Mutations in an antibody Fv against UPF0473 protein SP70585_0254

The target is UPF0473 protein SP70585_0254 from Streptococcus pneumoniae. Its site spans strands, helices and loops, mixing hydrophobic side chains with many acidic ones.

Target sequence: MSHDHNHDHEERELITLVDEQGNETLFEILLTIDGKEEFGKNYVLLVPVNAEEDEDGQVEIQAYSFIENEDGTEGELQPIPEDSEDEWNMIEEVFNSFMEE

Starting antibody Fv: VH: QVQLQQSGPRLVRPSQTLSLTCAISGDSVTNSGVSWSWIRQSPSRGLEWLGRTLRVVMWINDYAVSVKSRITVNPDTSRNQFTLQLNSVTPEDTALYYCARLPRRSHRQDDNNFDYWGQGTLVTVSS VL: QSALTQPASVSGSPGQSITISCTGTSSDDIGKNYVNWYQQHPDKAPKVLLYEDSKRPSGVSSRFSGSKSGNTASLTISGLQAEDQADYHCSSRGYNNKMVFGGGTKLTVL

Structure prediction before any mutation:
Amino acid sequence: MSHDHNHDHEERELITLVDEQGNETLFEILLTIDGKEEFGKNYVLLVPVNAEEDEDGQVEIQAYSFIENEDGTEGELQPIPEDSEDEWNMIEEVFNSFMEE
Amino acid sequence: QVQLQQSGPRLVRPSQTLSLTCAISGDSVTNSGVSWSWIRQSPSRGLEWLGRTLRVVMWINDYAVSVKSRITVNPDTSRNQFTLQLNSVTPEDTALYYCARLPRRSHRQDDNNFDYWGQGTLVTVSS
Amino acid sequence: QSALTQPASVSGSPGQSITISCTGTSSDDIGKNYVNWYQQHPDKAPKVLLYEDSKRPSGVSSRFSGSKSGNTASLTISGLQAEDQADYHCSSRGYNNKMVFGGGTKLTVL
Repeated sequence: MSHDHNHDHEERELITLVDEQGNETLFEILLTIDGKEEFGKNYVLLVPVNAEEDEDGQVEIQAYSFIENEDGTEGELQPIPEDSEDEWNMIEEVFNSFMEE
Repeated sequence: QVQLQQSGPRLVRPSQTLSLTCAISGDSVTNSGVSWSWIRQSPSRGLEWLGRTLRVVMWINDYAVSVKSRITVNPDTSRNQFTLQLNSVTPEDTALYYCARLPRRSHRQDDNNFDYWGQGTLVTVSS
Repeated sequence: QSALTQPASVSGSPGQSITISCTGTSSDDIGKNYVNWYQQHPDKAPKVLLYEDSKRPSGVSSRFSGSKSGNTASLTISGLQAEDQADYHCSSRGYNNKMVFGGGTKLTVL
């Protein structure tokens, strides 16, 4: 999965993800989680640009994993297996705690 | 009593990495009730929040968009400190750098205040 | 440019009252976020003066008061004293919950 970061003085960090059908969706990066000790990888949380809240006031958040390249840059984003309960439970706990800030 | 003590070089050449350390006493870098920030100050831009690290189940890094491609804030639990690395510096990175503590507020999305600050380190980026 | 707008300087005579404004932008609207104020004397780190728009920490004089209306916060200093001569900074959460500061206001006591 490829992505492009805008490095200007704007307040937004945007990334475009391309699905298997070639459809592009623009996302905003919310936060990065350092999971190197616990899971051997890092994580990034994304929200789609123009995301709408559902009836409960919630917005769908997507998460991906990555491993840093040797030069310290972010590696390619990888999907997190749906059955990786420990990773998804951790991500939910971090997201909920961070939003309460 | 919480105290933040800064250290690091005061002169850095363009294209190199600026590295500063903030040592914590009276609190723990792992305290999940707070986050640990770097802030800089220059005549042209005033105070500028650069980013933070915090321990919430996992380590979280949260960086200002303007520096995100160049910044790393690392905790060091064994020495109870956190560091700033800013890569590829230019003379525009010349500033007075502070570390600061930001308490978290549960169930709120508003800022708390930066309640403890380091003494400041003036870093000059010049040939 | 800073995310929050403050006047660059303000001046007053001892005993007068002055007000320093802090205005958000369309992207960094401060109407729904608390504003904090910091006082900074020369060669010193900033220190908290007001938090949560108007609350004073222990040890801060009641001469300092804060308010917020719409997208503008105000710091009022009554009974100006020579030691009030300092820089004053507002801060809040900006877009995507990033912390932001105003450009700072230099207060001169004449």

All structures and binding outcomes here come from computation, and none has been measured. Numbering is sequential along each chain rather than by an antibody scheme. Binder residues are marked VH or VL, and unmarked residues belong to the target. Each candidate is made from the running best and compared with it.

How does VH M58A in CDR-H2 fare together with VL N96L in CDR-L3?

Prediction: The pair is about level with the starting design and is not kept. VH Met58 rests against Ile33, Gly35, Glu38, Phe39, Met90 and Val94, whereas alanine only grazes Ile33 and Asp34. VL Leu96 turns a marginal contact into packing against Glu28 and Val47, and the pose shifts. A loss and a gain may be cancelling.

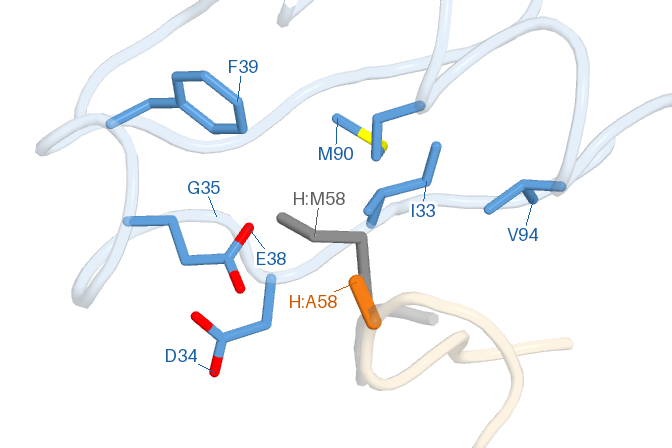
VH M58A, with the old side chain gray, the new one orange and target residues, including Ile33, Phe39 and Met90, blue. These views use one predicted model apiece and draw its polar contacts as dashes; the description keeps to bonds found in a majority of the models.

What follows from VH R55T in CDR-H2?

Prediction: This candidate is inferior by the score. Arginine forms a salt bridge with Glu38, while the short, neutral threonine has no lasting target contact. The pose also moves and contacts with Glu10 and Glu11 disappear, so the lost bridge need not be the cause.

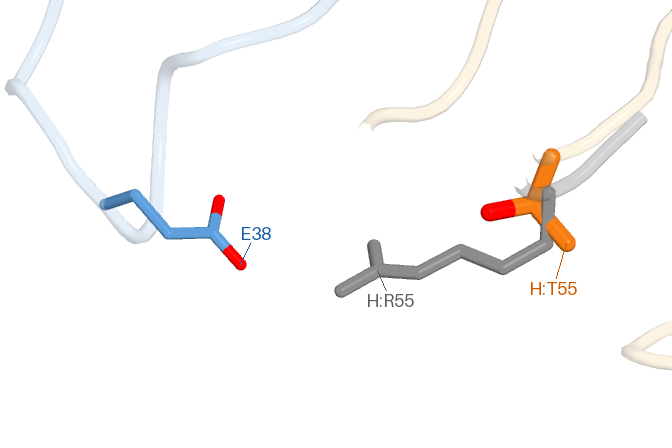
VH R55T beside target Glu38.

Does VH W59V, in the same loop, make a difference?

Prediction: The calculation is largely indifferent, and tryptophan stays. Both residues form a backbone hydrogen bond with Asp34, and valine adds some packing there in a shifted pose. A bond between backbones needs no particular side chain, which may explain the tolerance.

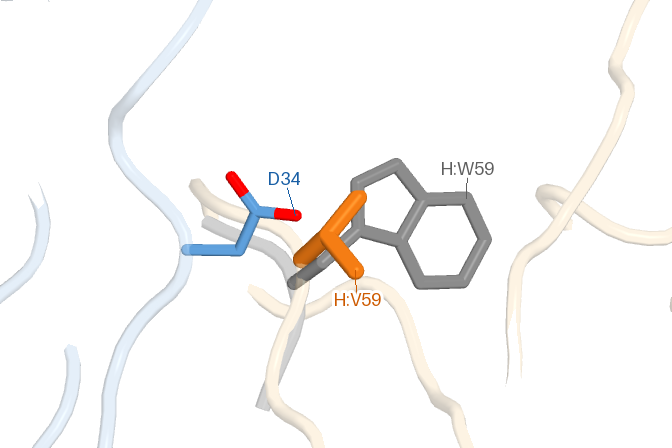
VH W59V beside target Asp34.

What happens with VL Y95N in CDR-L3?

Prediction: The candidate roughly ties with the running best and is set aside. Tyrosine lies against Glu11, Arg12 and Glu28, hydrogen bonding to Arg12 and Glu28. Asparagine keeps only the bond to Glu28, suggesting that the ring's packing adds little.

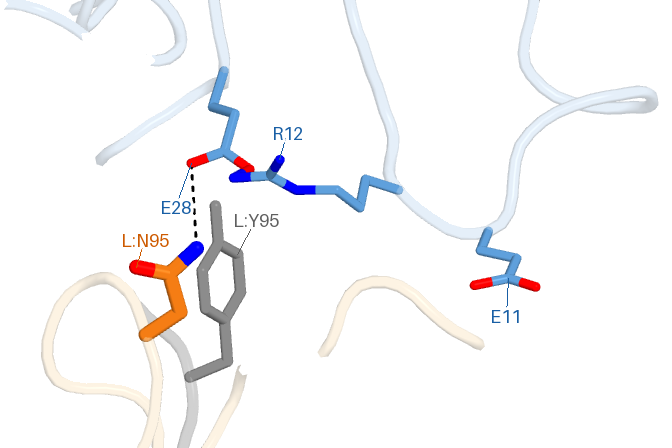
VL Y95N with target Glu11, Arg12 and Glu28.

How does the longer amide of VL Y95Q compare?

Prediction: Again the computed outcome hardly moves, and tyrosine remains. Glutamine merely brushes Glu28, so even that hydrogen bond seems dispensable, although new VH contacts with His7 and Glu13 could be compensating.

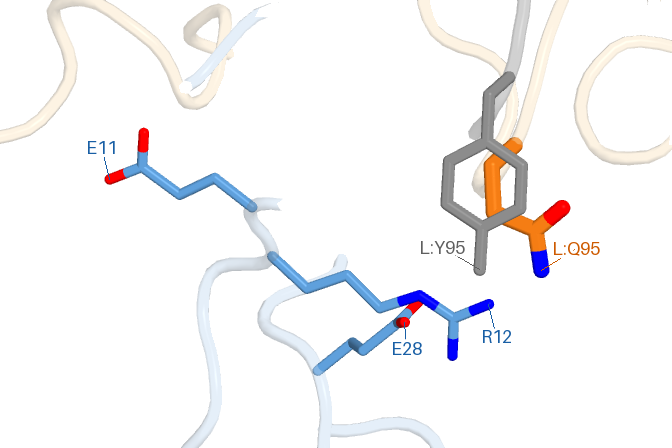
VL Y95Q with target Glu11, Arg12 and Glu28.

What does VL N96L do by itself?

Prediction: It is predicted to stabilize the complex and becomes the running best. Asparagine skims Glu28, Ile29 and Leu30, whereas leucine settles against Glu28 and Val47. A nonpolar side chain plausibly suits the valine and the glutamate's carbon stem. As the pose shifts, VL Lys98 also gains a hydrogen bond to the Leu30 backbone. This result implies that VH M58A offset the benefit in the first candidate.

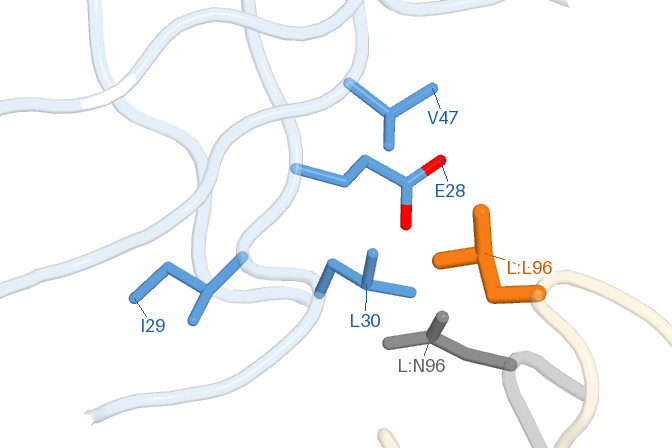
VL N96L with target Glu28, Ile29, Leu30 and Val47.

With that leucine in place, what is the effect of VH R55Y?

Prediction: The mutation is computed to be about neutral and is not adopted. Tyrosine gives up the Glu38 salt bridge and finds no steady partner, while a shift brings VH Ile60 against Ile33. Since threonine lost the same bridge, that contact alone cannot explain the differing outcomes.

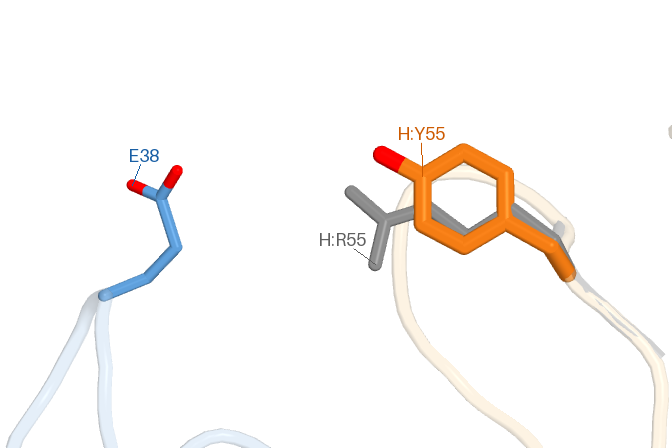
VH R55Y beside target Glu38.

How does VH M58I in CDR-H2 fare?

Prediction: It is slightly superior by the score and is carried forward. Isoleucine keeps methionine's contacts with Ile33, Gly35, Glu38, Phe39 and Met90 and adds Asp34. Its branched, less flexible side chain may fit this largely hydrophobic patch between strand and helices a little more snugly.

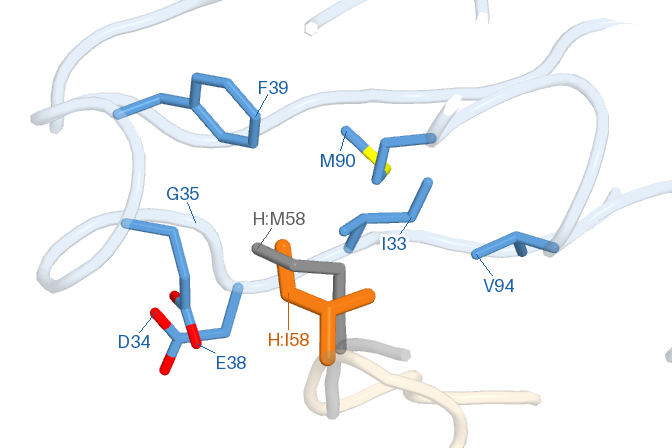
VH M58I among target residues including Ile33, Asp34, Phe39 and Met90.

What about the neighboring mutation VH V57I?

Prediction: The calculation slightly favors it, and it joins the running best. Valine lies against Glu93, and isoleucine reaches Met90 as well. The extra carbon probably covers a little more of the helix surface.

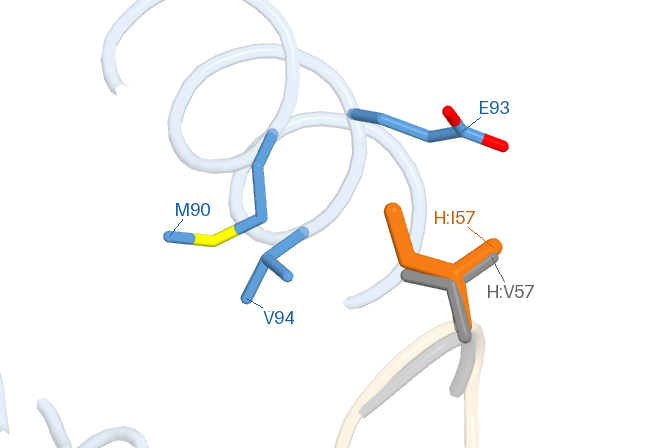
VH V57I with target Met90, Glu93 and Val94.

What comes of combining VL Y95R and VL N97R in CDR-L3?

Prediction: There is no clear computed change, so the pair is left behind. VL Arg95 replaces tyrosine's hydrogen bond to Glu28 with a salt bridge but sits near the similarly charged Arg12. Where VL Asn97 scarcely reached Phe98 and Glu101, arginine leans on Phe98 and Met99 and hydrogen bonds to the Glu101 backbone. These added contacts bring no evident net benefit.

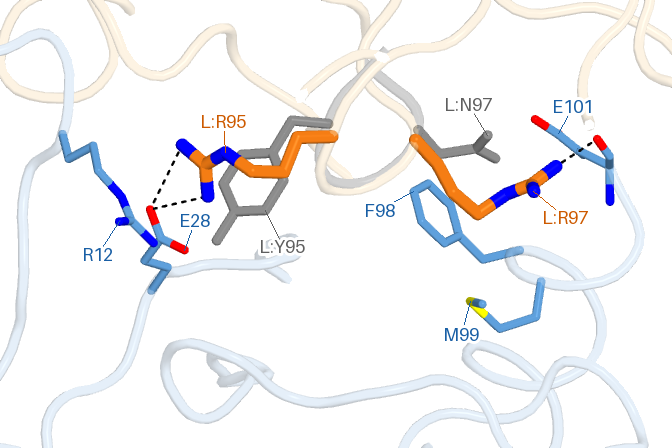
VL Y95R and VL N97R with target Arg12, Glu28, Phe98, Met99 and Glu101.

How does the complex respond to VH R104N in CDR-H3?

Prediction: The mutation is predicted to destabilize it. Arginine lies along Glu101, the target's last residue, and forms a salt bridge with it, while asparagine only grazes Ser97 and Glu100. The bridge from VH Arg52 to Glu101 also disappears. This acidic end appears to need a long, positive partner.

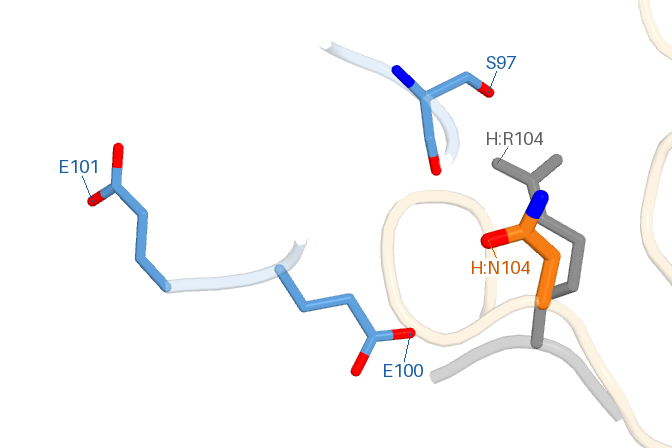
VH R104N with target Ser97, Glu100 and Glu101.

What is the outcome of VH R52Y in CDR-H2?

Prediction: It is strongly disfavored by the calculation. Arginine forms a salt bridge with Glu101, but with tyrosine the binder cannot be placed reliably, so no new contacts can be described. Lost charge pairing and a poorly accommodated ring are both possible causes.

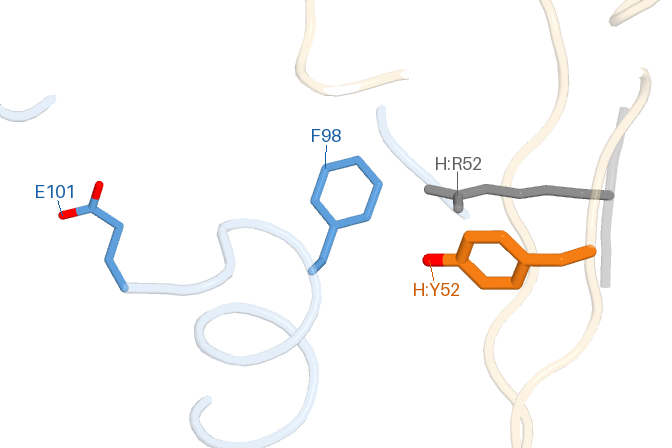
VH R52Y with target Phe98 and Glu101.

Where does VH I58A stand against the running best?

Prediction: It is computed to be unfavorable. Alanine has only glancing contact with Ile33, Asp34, Gly35 and Glu38, and loses isoleucine's reach to Phe39 and Met90. A methyl group probably leaves the patch underfilled, consistent with the cost inferred for VH M58A.

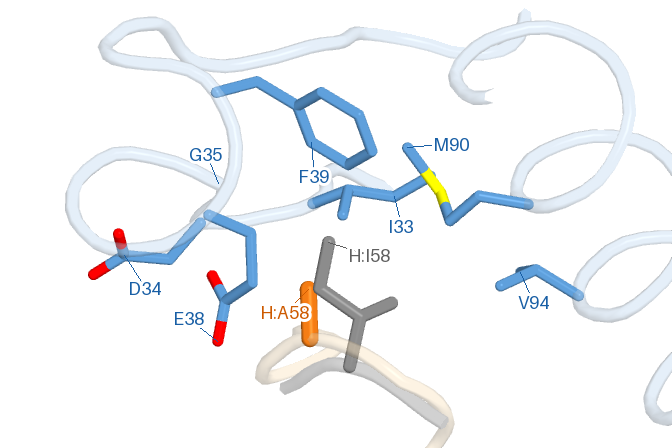
VH I58A among target residues including Ile33, Glu38, Phe39 and Met90.

What does VH R104H do in CDR-H3?

Prediction: The calculation disfavors it. Histidine just brushes Ser97 and loses arginine's hold on Glu101, and the bridges from VH Arg52 and VL Arg93 to that residue go too. Like asparagine, histidine is shorter than arginine, and it is mostly uncharged, supporting a need for reach and charge here.

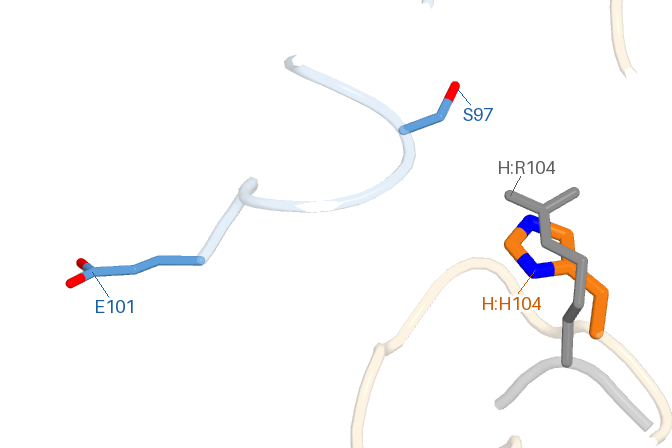
VH R104H with target Ser97 and Glu101.

How does VH I58V compare with the running best?

Prediction: Valine is inferior by the score. It still meets Ile33, Glu38 and Met90 but gives up isoleucine's packing against Asp34, Gly35 and Phe39. Both residues are branched and nonpolar, so size seems to matter down to a single carbon.

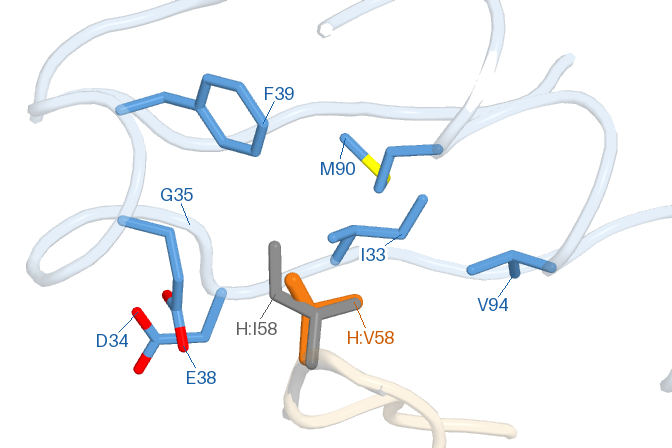
VH I58V among target residues including Ile33, Glu38, Phe39 and Met90.

What results from pairing VH V56I in CDR-H2 with VL N97R?

Prediction: The pair is computed to be slightly favorable and becomes the running best. VH Ile56 rests on Ser97, which valine hardly reached. VL Arg97 replaces asparagine's faint contacts with a salt bridge to Glu53, packing against Met99 and hydrogen bonds to the Met99 and Glu101 backbones. Both closer packing and charge pairing could help, but neither mutation is tested alone.

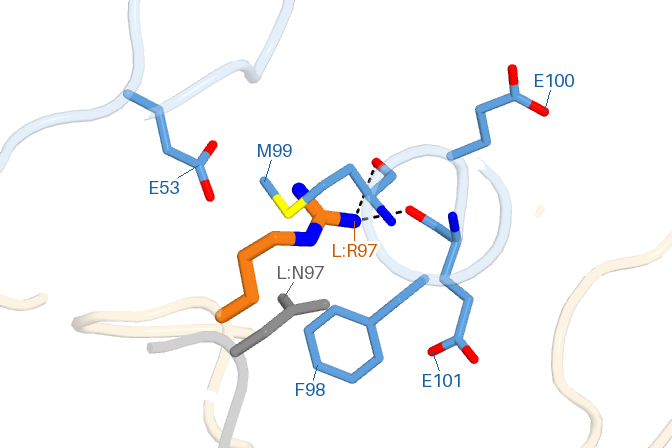
VL N97R with target residues including Glu53, Met99 and Glu101.

How does VH Q109D in CDR-H3 fare alongside VL Y95R?

Prediction: The candidate is about even by the score and is not kept. Neither glutamine nor aspartate at VH position 109 holds a steady target contact here. VL Arg95 trades tyrosine's hydrogen bonds to Glu28 and the Asn50 backbone for salt bridges with Glu10 and Glu28. The nearby charge of Arg12 and the loss of the bridge from VL Arg97 to Glu53 may offset these.

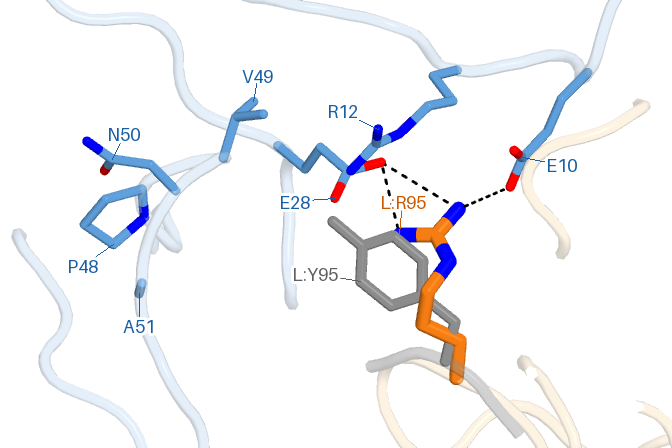
VL Y95R with target residues including Glu10, Arg12, Glu28 and Asn50.

What does VH I58A do now that VH Ile56 and VL Arg97 are present?

Prediction: It is again predicted to destabilize the complex. Alanine loses Phe39 and Met90 and only skims the rest of isoleucine's patch, while neighboring CDR-H2 contacts rearrange. The newer mutations apparently cannot make up for the missing bulk.

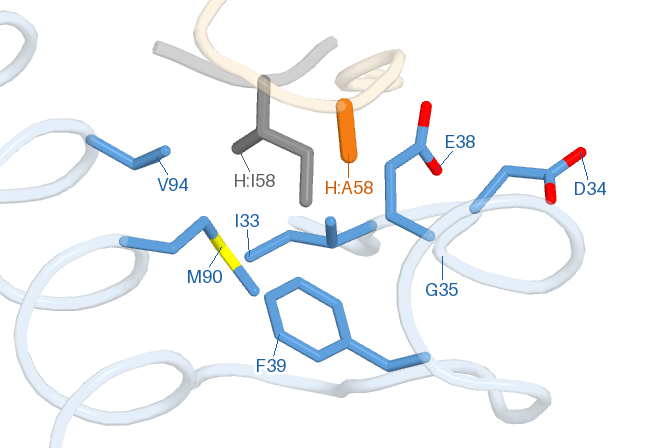
VH I58A among target residues including Ile33, Asp34, Phe39 and Met90.

What is the effect of VL Y95R alone?

Prediction: The computed outcome is essentially unchanged, so tyrosine stays. Arginine bridges to Glu10 and Glu28 and hydrogen bonds to the Glu11 backbone, but it loses the bond to Asn50 and lies against positive Arg12. VL Arg97 again loses Glu53. Gains and losses may balance at this tolerant position.

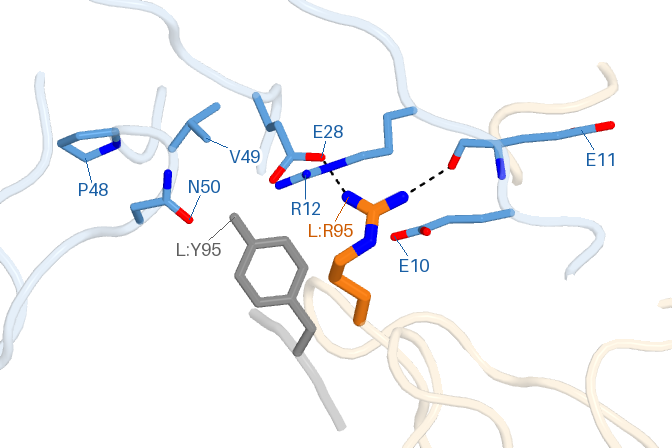
VL Y95R with target residues including Glu10, Glu11, Arg12 and Glu28.

The overall best design carries VH V56I, VH V57I, VH M58I, VL N96L and VL N97R. Through one plain gain and three slight ones, it is far superior to the start by the score, and its interface is predicted with confidence.

Final design: VH: QVQLQQSGPRLVRPSQTLSLTCAISGDSVTNSGVSWSWIRQSPSRGLEWLGRTLRIIIWINDYAVSVKSRITVNPDTSRNQFTLQLNSVTPEDTALYYCARLPRRSHRQDDNNFDYWGQGTLVTVSS VL: QSALTQPASVSGSPGQSITISCTGTSSDDIGKNYVNWYQQHPDKAPKVLLYEDSKRPSGVSSRFSGSKSGNTASLTISGLQAEDQADYHCSSRGYLRKMVFGGGTKLTVL

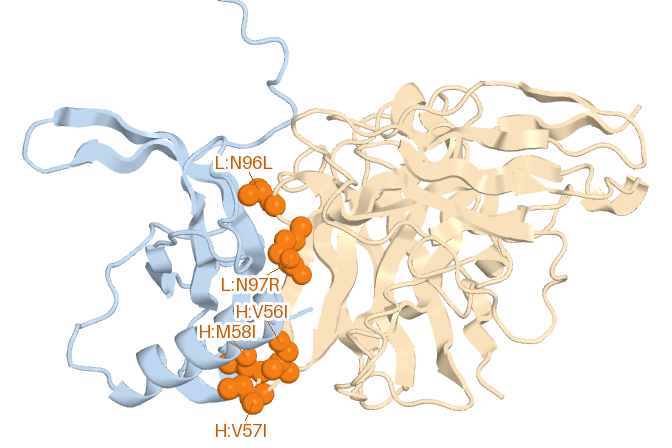
The whole final complex, with the target pale blue, the binder pale orange and side chains that differ from the start as orange spheres.

The predictions favor a binder whose CDR-H2 combines backbone pairing with hydrophobic packing. VH Trp59 and VH Asn61 bond to the target strand at Asp34 and Thr32, while VH position 58 needs a sizeable nonpolar side chain against Ile33, Phe39 and Met90, with isoleucine the best of those tried. Isoleucine at VH position 57 adds a little against the helix, and leucine at VL position 96 gives the clearest single gain, beside Glu28 and Val47. VH Ile56 and VL Arg97 are modestly favored as a pair.

The predictions also favor long, positive side chains around Glu101, particularly VH Arg52 and VH Arg104. Extra charge is not helpful everywhere: VL position 95, near Arg12, accepts arginine or an amide without computed benefit. The substitutions to avoid are alanine or valine at VH position 58, asparagine or histidine at VH position 104, threonine at VH position 55 and, above all, tyrosine at VH position 52.